# Substitutions in a minibinder against Csx3

The target is the CRISPR-associated protein Csx3.

Target sequence: MSNIEFKINEKEDITVLEFVLPSGVINPENLKEIEPPDAVKSKFSNKLVVISGRGPIWLYCYLTHFYHVCKAIAVFDPRLQAAVVVQTHDDSHKNGDLIPIE

Starting binder sequence: NEEEEIFEDIVNTLLALANEYGVISKKEAKKIKKKLMKKYRKLAGSKKGKKLAEKADKIYEKYKKSYSKKKAEKALRELLKLLND

Folding the sequences together gives this model.
Amino acid sequence: MSNIEFKINEKEDITVLEFVLPSGVINPENLKEIEPPDAVKSKFSNKLVVISGRGPIWLYCYLTHFYHVCKAIAVFDPRLQAAVVVQTHDDSHKNGDLIPIE
Amino acid sequence: NEEEEIFEDIVNTLLALANEYGVISKKEAKKIKKKLMKKYRKLAGSKKGKKLAEKADKIYEKYKKSYSKKKAEKALRELLKLLND
């Protein structure tokens, strides 16, 4: 049984990478074992990737770092009902941009 | 076709890595990409084209978790060698 599950939801201009912790808990030691989807093989490296899920802050930092070569990265904030762009290689986005997510 | 899309995404990703660490400018990255895509399109559908795509995939797999300028430079150097084949 995996400590974390990933779901890729393709939208027109963005990819939402949702993660779920089946037990609700993940330990730092689990970082050695998790296998996030490869962005090139999953065909979202050239898109804005939105990371979404309920998990610890360090998991978000890890995933953002893991996907650092993607065109752009945003993190979903349910309080804002939007994803916040945190890294971009593309002039069409700037850090701090809000991407509404239903 | 799907093979070309994957090759282009690999090239984009490796050039983005090099740009992220200041090894090349965005302008330089565009020039390199244009040359690589031109070469790939001339070879598409051939044995040489499949080998080119395989070499690009190996470079991507080797460097996809690169977190230093030194490794970004190595990745770029290997990518540029594809222009000489």
């Amino acid at each position: 049984m995996s400590n974390i599950e990933f779901k890729i939801n393709e939208k027109e201009d963005i990819t939402v990478l949702e993660f779920v912790l089946p037990s609700g808990v993940i330990n730092p030691e689990n970082l050695k074992e998790i296998e996030p989807p490869d962005a090139v093989k999953s065909k979202f490296s050239n898109k804005l990737v939105v990371i979404s899920g309920r998990g610890p802050i360090w998991l978000y930092c890890y995933l953002t770092h893991f996907y650092h070569v993607c065109k752009a990265i945003a993190v979903f904030d349910p309080r804002l009902q939007a994803a916040v762009v945190v890294q971009t290689h593309d002039d069409s986005h700037k850090n701090g941009d809000l991407i509404p997510i239903e | 076709n799907e093979e070309e899309e994957i090759f282009e995404d690999i090239v984009n990703t490796l050039l983005a890595l090099a740009n992220e660490y200041g090894v090349i400018s965005k302008k330089e990255a565009k020039k390199i990409k244009k040359k690589l895509m031109k070469k790939y399109r001339k070879l598409a559908g051939s044995k040489k084209g499949k080998k080119l795509a395989e070499k690009a995939d190996k470079i991507y797999e080797k460097y996809k978790k690169s977190y230093s300028k030194k490794k970004a430079e190595k990745a770029l150097r290997e990518l540029l060698k594809l222009l000489n084949d």

All structures here are computer models, and the effects on binding are predicted from them rather than measured.

## Trial 1: Y60L

Y60, on binder helix 3, hydrogen-bonds to target D38 and rests against D38 and V40. The Y60L variant is predicted to bind less tightly than the parent sequence, meaning the best design so far, and is discarded. L60 cannot be placed reliably, but leucine lacks both the ring and the hydroxyl that probably anchor this position.

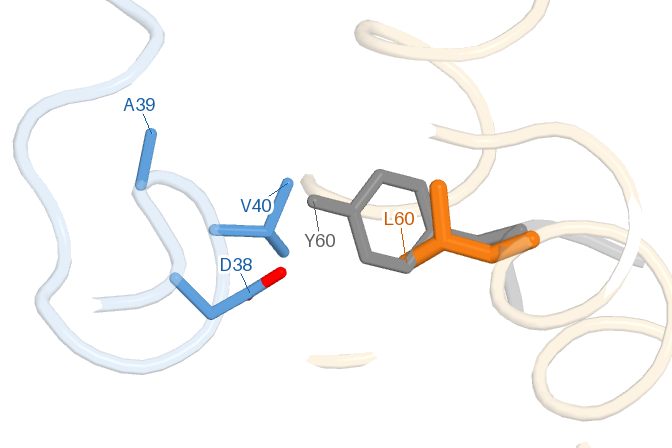
Y60L with target D38, A39 and V40, showing the old side chain in gray, the new one in orange and the target's residues in blue. Throughout, dashed lines are the polar contacts of just the one model drawn; the description keeps to bonds found in a majority of the models.

## Trial 2: T13M

T13, on binder helix 1, lies against target V69. With T13M, predicted affinity is similar to that of the parent sequence, which is retained. Methionine also reaches target V40 and S45, and binder A16 now meets V69, so extra contact alone need not bring a gain.

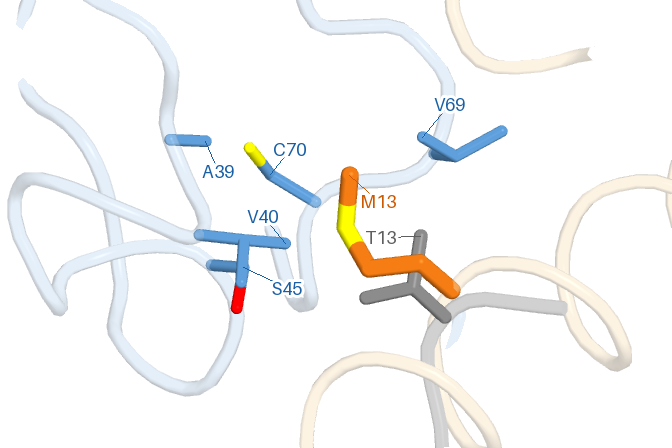
T13M beside target V40, S45 and V69.

## Trial 3: D9N+K71Q

Binder D9, on helix 1, grazes target V40, S45 and N46, while K71 on helix 4 has no lasting contact. Once D9N+K71Q is introduced, modelled binding becomes neither tighter nor weaker, and neither substitution is kept. The variant's pose is too uncertain to interpret.

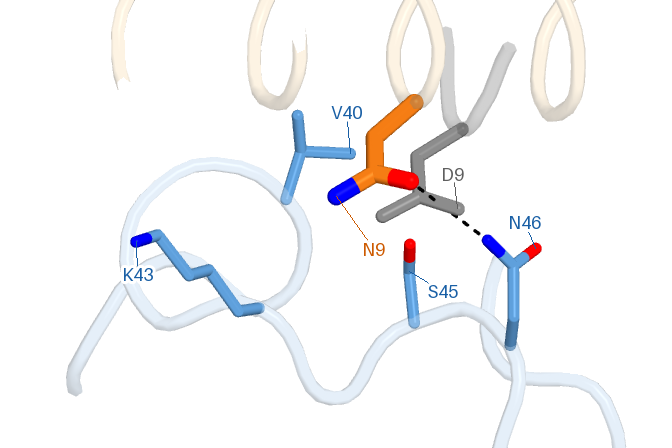
D9N among target V40, K43, S45 and N46.

## Trial 4: E61S

E61, on binder helix 3, forms a salt bridge with target K41 but sits near the target's negatively charged D38. The computed affinity of E61S comes out even with the parent sequence, so E61 stays. No dependable pose emerges, though losing an attraction and a repulsion together may cancel out.

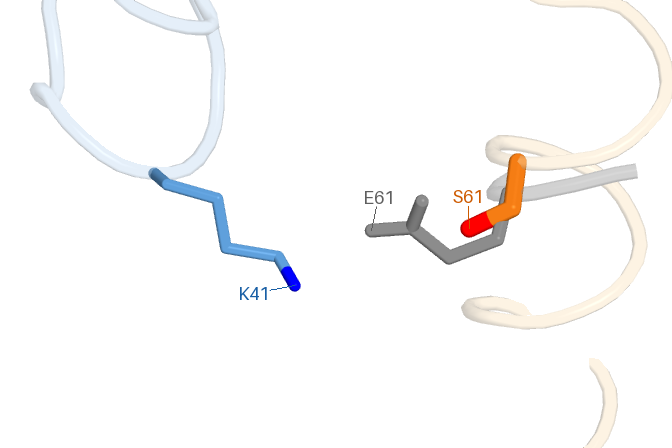
E61S next to target K41.

## Trial 5: E20Y

E20, on binder helix 1, hydrogen-bonds to target H68 and contacts both H68 and H89. The predicted effect of E20Y is to strengthen binding, and the variant becomes the parent sequence.

Y20 lies against target H89, and an aromatic ring plausibly suits this histidine surface better than a carboxylate, which is costly to strip of water. Shifts elsewhere may contribute: binder I10 meets target V40, binder L17 meets target H89, and binder T13 hydrogen-bonds to target S45. Binder S66 loses its backbone hydrogen bond to target H68.

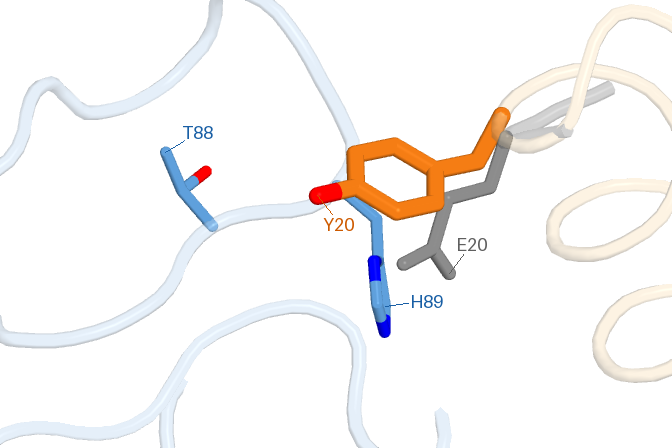
E20Y near target T88 and H89, with the old binder laid onto the new pose.

## Trial 6: N12E+T13Y

On binder helix 1, N12 brushes target N46 and T13 hydrogen-bonds to target S45. N12E+T13Y is expected to render the binder more potent at binding, and both substitutions join the parent sequence.

Y13 covers target V40 and V69, while E12 finds no stable partner. Binder K26 gains a hydrogen bond to the backbone of target H89, and binder Y60 reaches target K41. Binder I10 and L17 release target V40 and H89, respectively, and binder Y21 loses a hydrogen bond to target H68. A broad ring burying the valines is a likely explanation, but neither substitution is tested alone.

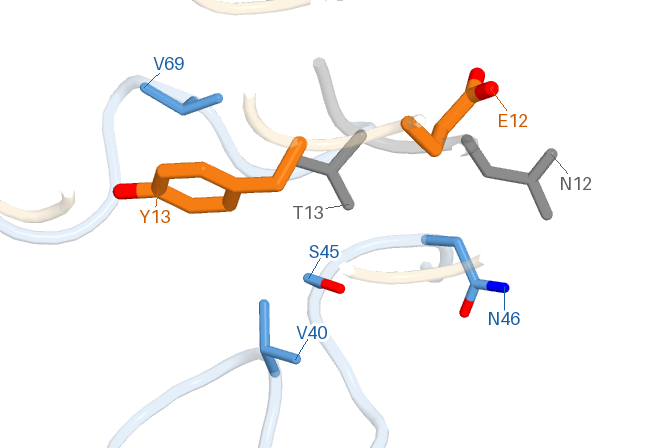
N12E+T13Y with target V40, S45, N46 and V69.

## Trial 7: E5D+I10M

On binder helix 1, E5 forms a salt bridge with target K43, and I10 skims target V40. By prediction, E5D+I10M should bind as well as the parent sequence, which stands. The shorter D5 loses the bridge, and M10 only grazes target V40 and K41. Either both changes matter little or they offset each other.

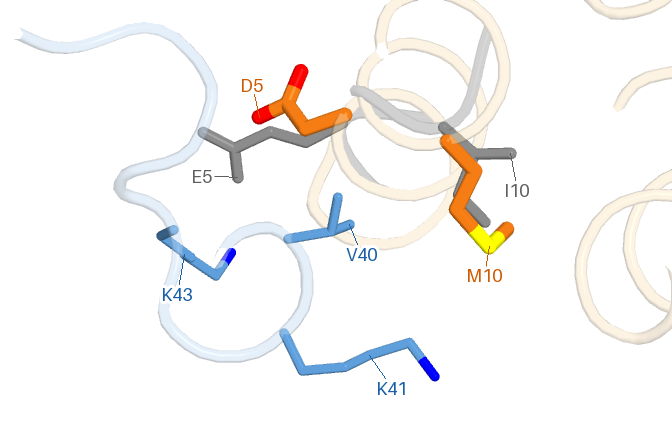
E5D+I10M near target V40, K41 and K43.

## Trial 8: Y60F

Binder Y60 now contacts target D38, V40 and K41, still hydrogen-bonding to D38. For Y60F, predicted affinity is far lower than for the parent sequence, so tyrosine stays. There is no trustworthy pose, but phenylalanine differs only by the missing hydroxyl. Together with Y60L, this points to the hydrogen bond as important.

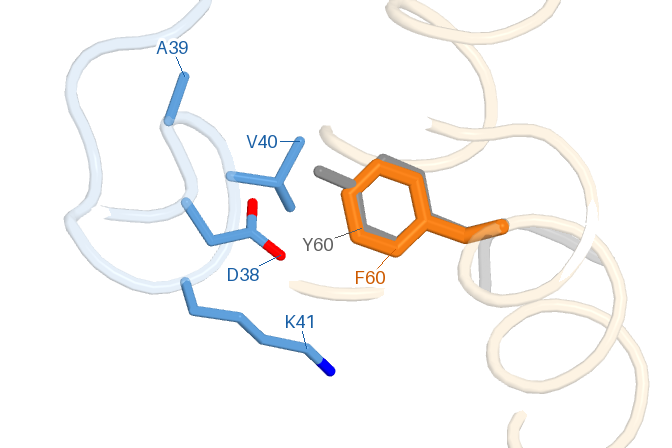
Y60F beside target D38, A39, V40 and K41.

## Trial 9: Y20F

In the current parent sequence, binder Y20 rests on target H68 and H89. Once Y20F is introduced, the binder is modelled as neither tighter nor weaker, and Y20 is retained. F20 touches the same histidines, suggesting that here, unlike at position 60, the ring is enough.

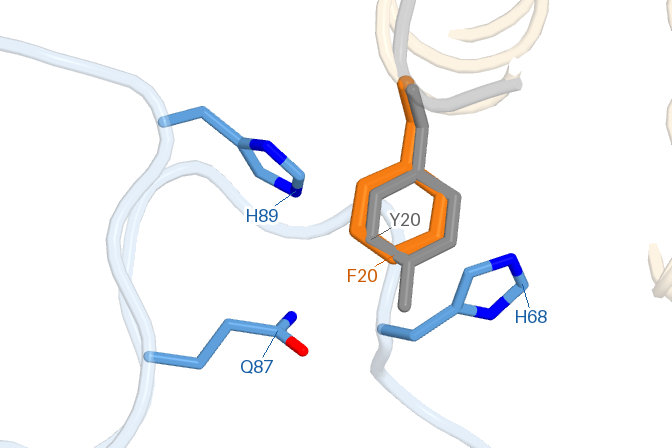
Y20F with target H68, Q87 and H89.

## Trial 10: S66H

S66, in a binder loop, makes only glancing contact with target H68. Set against the parent sequence, the computed affinity of S66H comes out behind, and the substitution is dropped. H66 has no persistent target contact. The contacts do not explain the loss, although the loop may prefer a small residue.

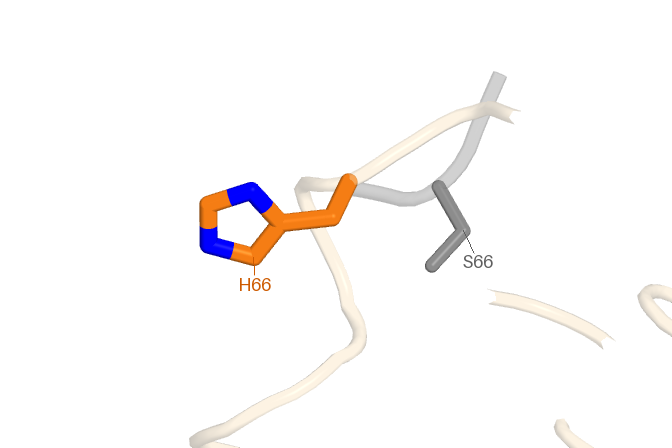
S66H, with no target residue close enough to draw.

## Trial 11: E61W

Binder E61 at this stage only brushes target K41. E61W is predicted to weaken binding and is not kept. W61 settles against target D38 and K41, while binder Y60 loses its contact with K41. Since serine was tolerated here, the likelier problem is the bulky indole disturbing its neighbour, rather than the missing charge.

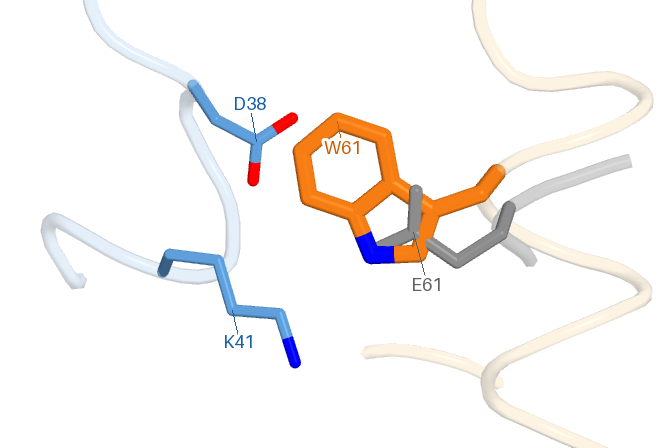
E61W beside target D38 and K41.

## Trial 12: I6N

I6, on binder helix 1, lightly touches target K43. In the prediction, I6N renders the binder neither more nor less potent at binding, so I6 remains. N6 skims target V40 and K43. The salt bridges from binder E5 to target K43 and binder D57 to target K41 disappear, as does binder Y60's contact with K41, suggesting that these interactions carry little weight.

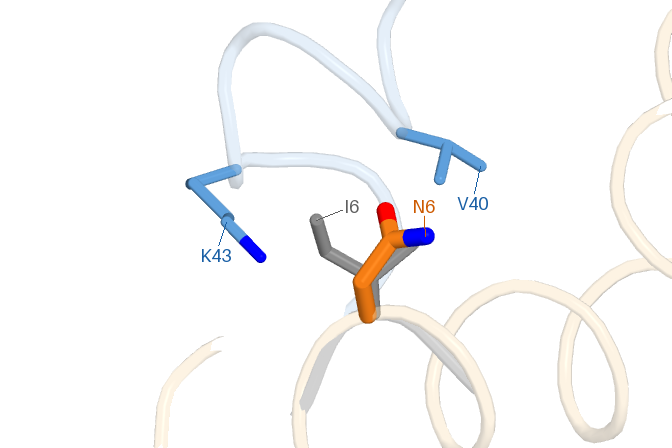
I6N near target V40 and K43.

## Trial 13: D9L

D9, on binder helix 1, now hydrogen-bonds to target N46. The D9L variant is expected to bind far more tightly than the parent sequence, and replaces it.

L9 nestles against target K43 and N46, and binder E5 and I6 also close onto K43. Although lysine ends in a charge, its hydrocarbon stem offers a nonpolar surface, which leucine probably exploits. Removing the aspartate's charge seems insufficient, since D9N+K71Q made no clear difference.

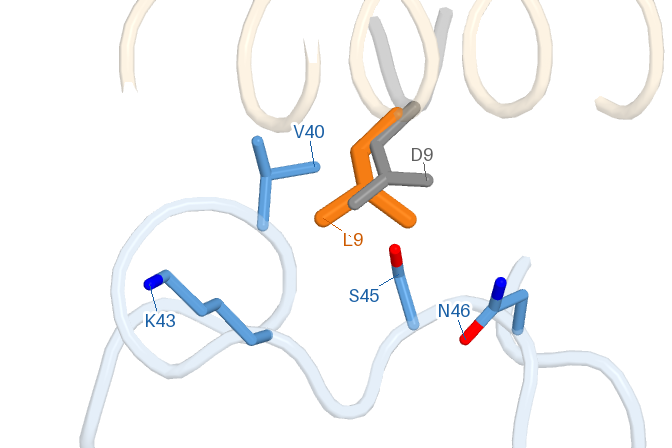
D9L among target V40, K43, S45 and N46.

## Trial 14: A72G

A72, on binder helix 4, has no regular partner on the target. With A72G, modelled affinity is similar, and the parent sequence is unchanged. G72 likewise stays out of the interface, which probably explains the indifference.

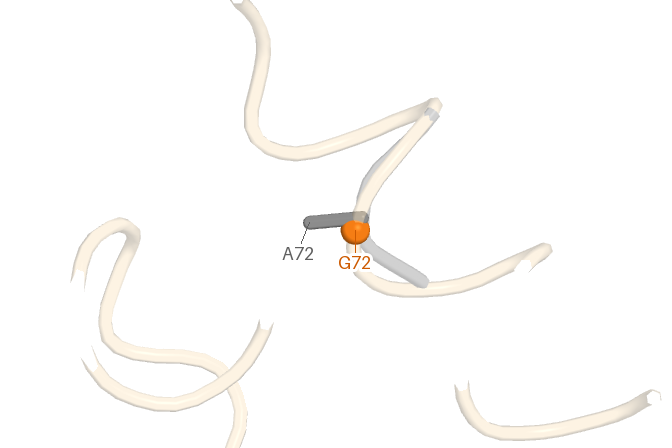
A72G, with no target residue within drawing range.

## Trial 15: E61R+Y67V

Binder E61 forms a salt bridge with target K41, and the binder's loop residue Y67 lies against target H65 and H68. Once E61R+Y67V is introduced, predicted binding becomes weaker, and the pair is set aside.

R61 holds no steady contact, V67 only grazes target H65, and binder K65 leaves target F66. Losing the ring may loosen the loop, or arginine may be repelled by target K41. This trial cannot separate the two.

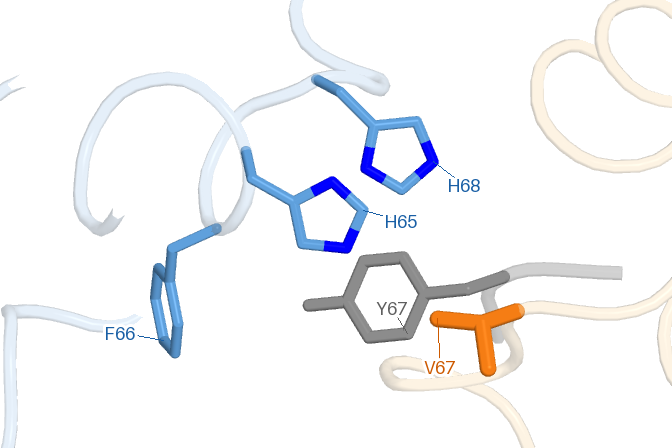
Y67V with target H65, F66 and H68.

## Trial 16: K71Q

K71, on binder helix 4, still makes no sustained target contact. The computed affinity of K71Q alone comes out level with the parent sequence, which is kept. Q71 finds no partner either, so this charge appears unimportant to the interface.

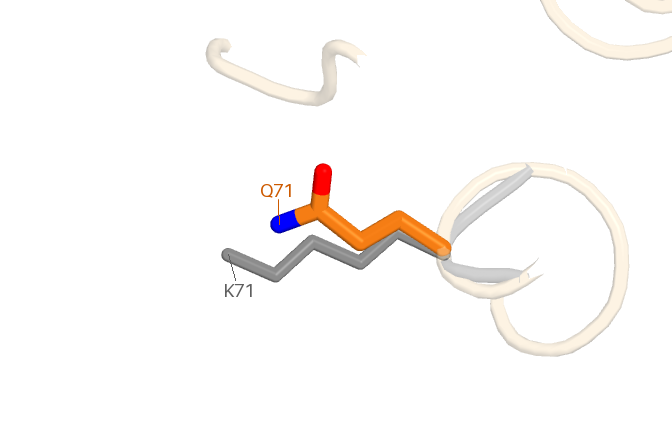
K71Q, with no target residue near enough to show.

## Trial 17: L9A

L9, on binder helix 1, sits against target K43 and N46. The predicted effect of L9A is to weaken binding greatly, so leucine stays. A9 merely brushes target V40, and binder E5 no longer packs against target K43. Alanine is nonpolar and favors helices, so what it lacks is probably the size to fill this site.

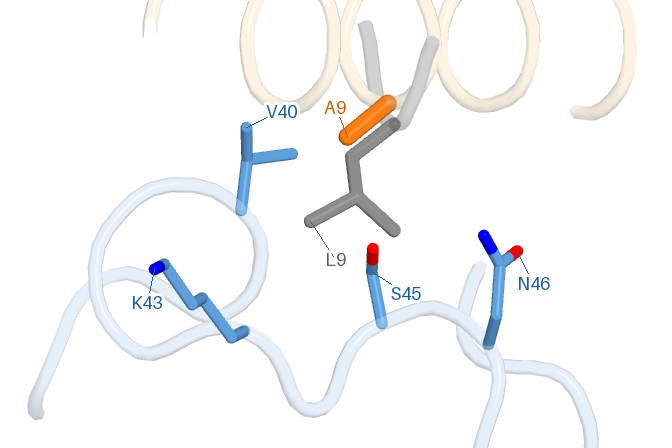
L9A among target V40, K43, S45 and N46.

## Trial 18: K65R

K65, in a binder loop, leans on target F66. K65R is expected to render the binder neither more nor less potent at binding, and is not adopted. R65 keeps that contact and adds a hydrogen bond to target Y62, which may do little more than replace bonds to water.

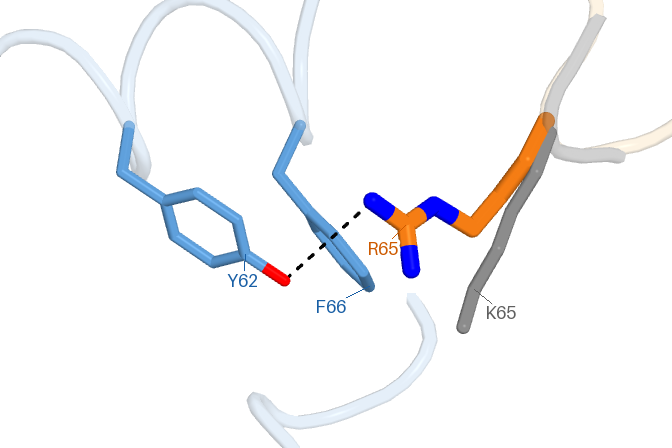
K65R beside target Y62 and F66.

## The final design: D9L+N12E+T13Y+E20Y

The best design overall is predicted to bind far more tightly than the starting binder, and its interface is modelled with confidence.

Final sequence: NEEEEIFELIVEYLLALANYYGVISKKEAKKIKKKLMKKYRKLAGSKKGKKLAEKADKIYEKYKKSYSKKKAEKALRELLKLLND

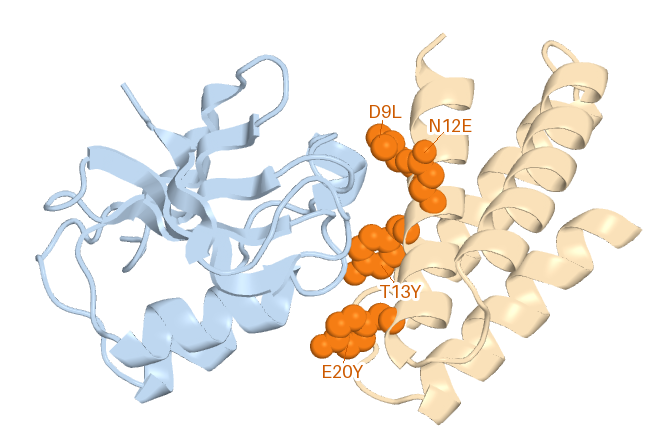
The whole final complex, with the target pale blue, the binder pale orange and the side chains of D9L+N12E+T13Y+E20Y as orange spheres.

## What Csx3 wants from a binder

The predictions favor sizeable nonpolar or aromatic side chains along binder helix 1. Position 9 suits leucine against target K43 and N46, and position 20 suits tyrosine or phenylalanine against target H68 and H89. Tyrosine at position 13, over target V40 and V69, is favored in combination with binder E12.

On helix 3, they favor keeping Y60, apparently for its hydrogen bond to target D38. Around it, binder D57 and E61 pair with target K41, and binder K64 with target D38, though the K41 bridges seem dispensable. In the binder loop, lysine and arginine at position 65 serve equally against target F66, and Y67 is prudently left against target H65 and H68.

The predictions disfavor leucine or phenylalanine at binder position 60, alanine at 9, tryptophan at 61, histidine at 66 and the pair E61R+Y67V. Overall, they reward well-placed packing from helix 1 while Y60 and its surroundings are left undisturbed.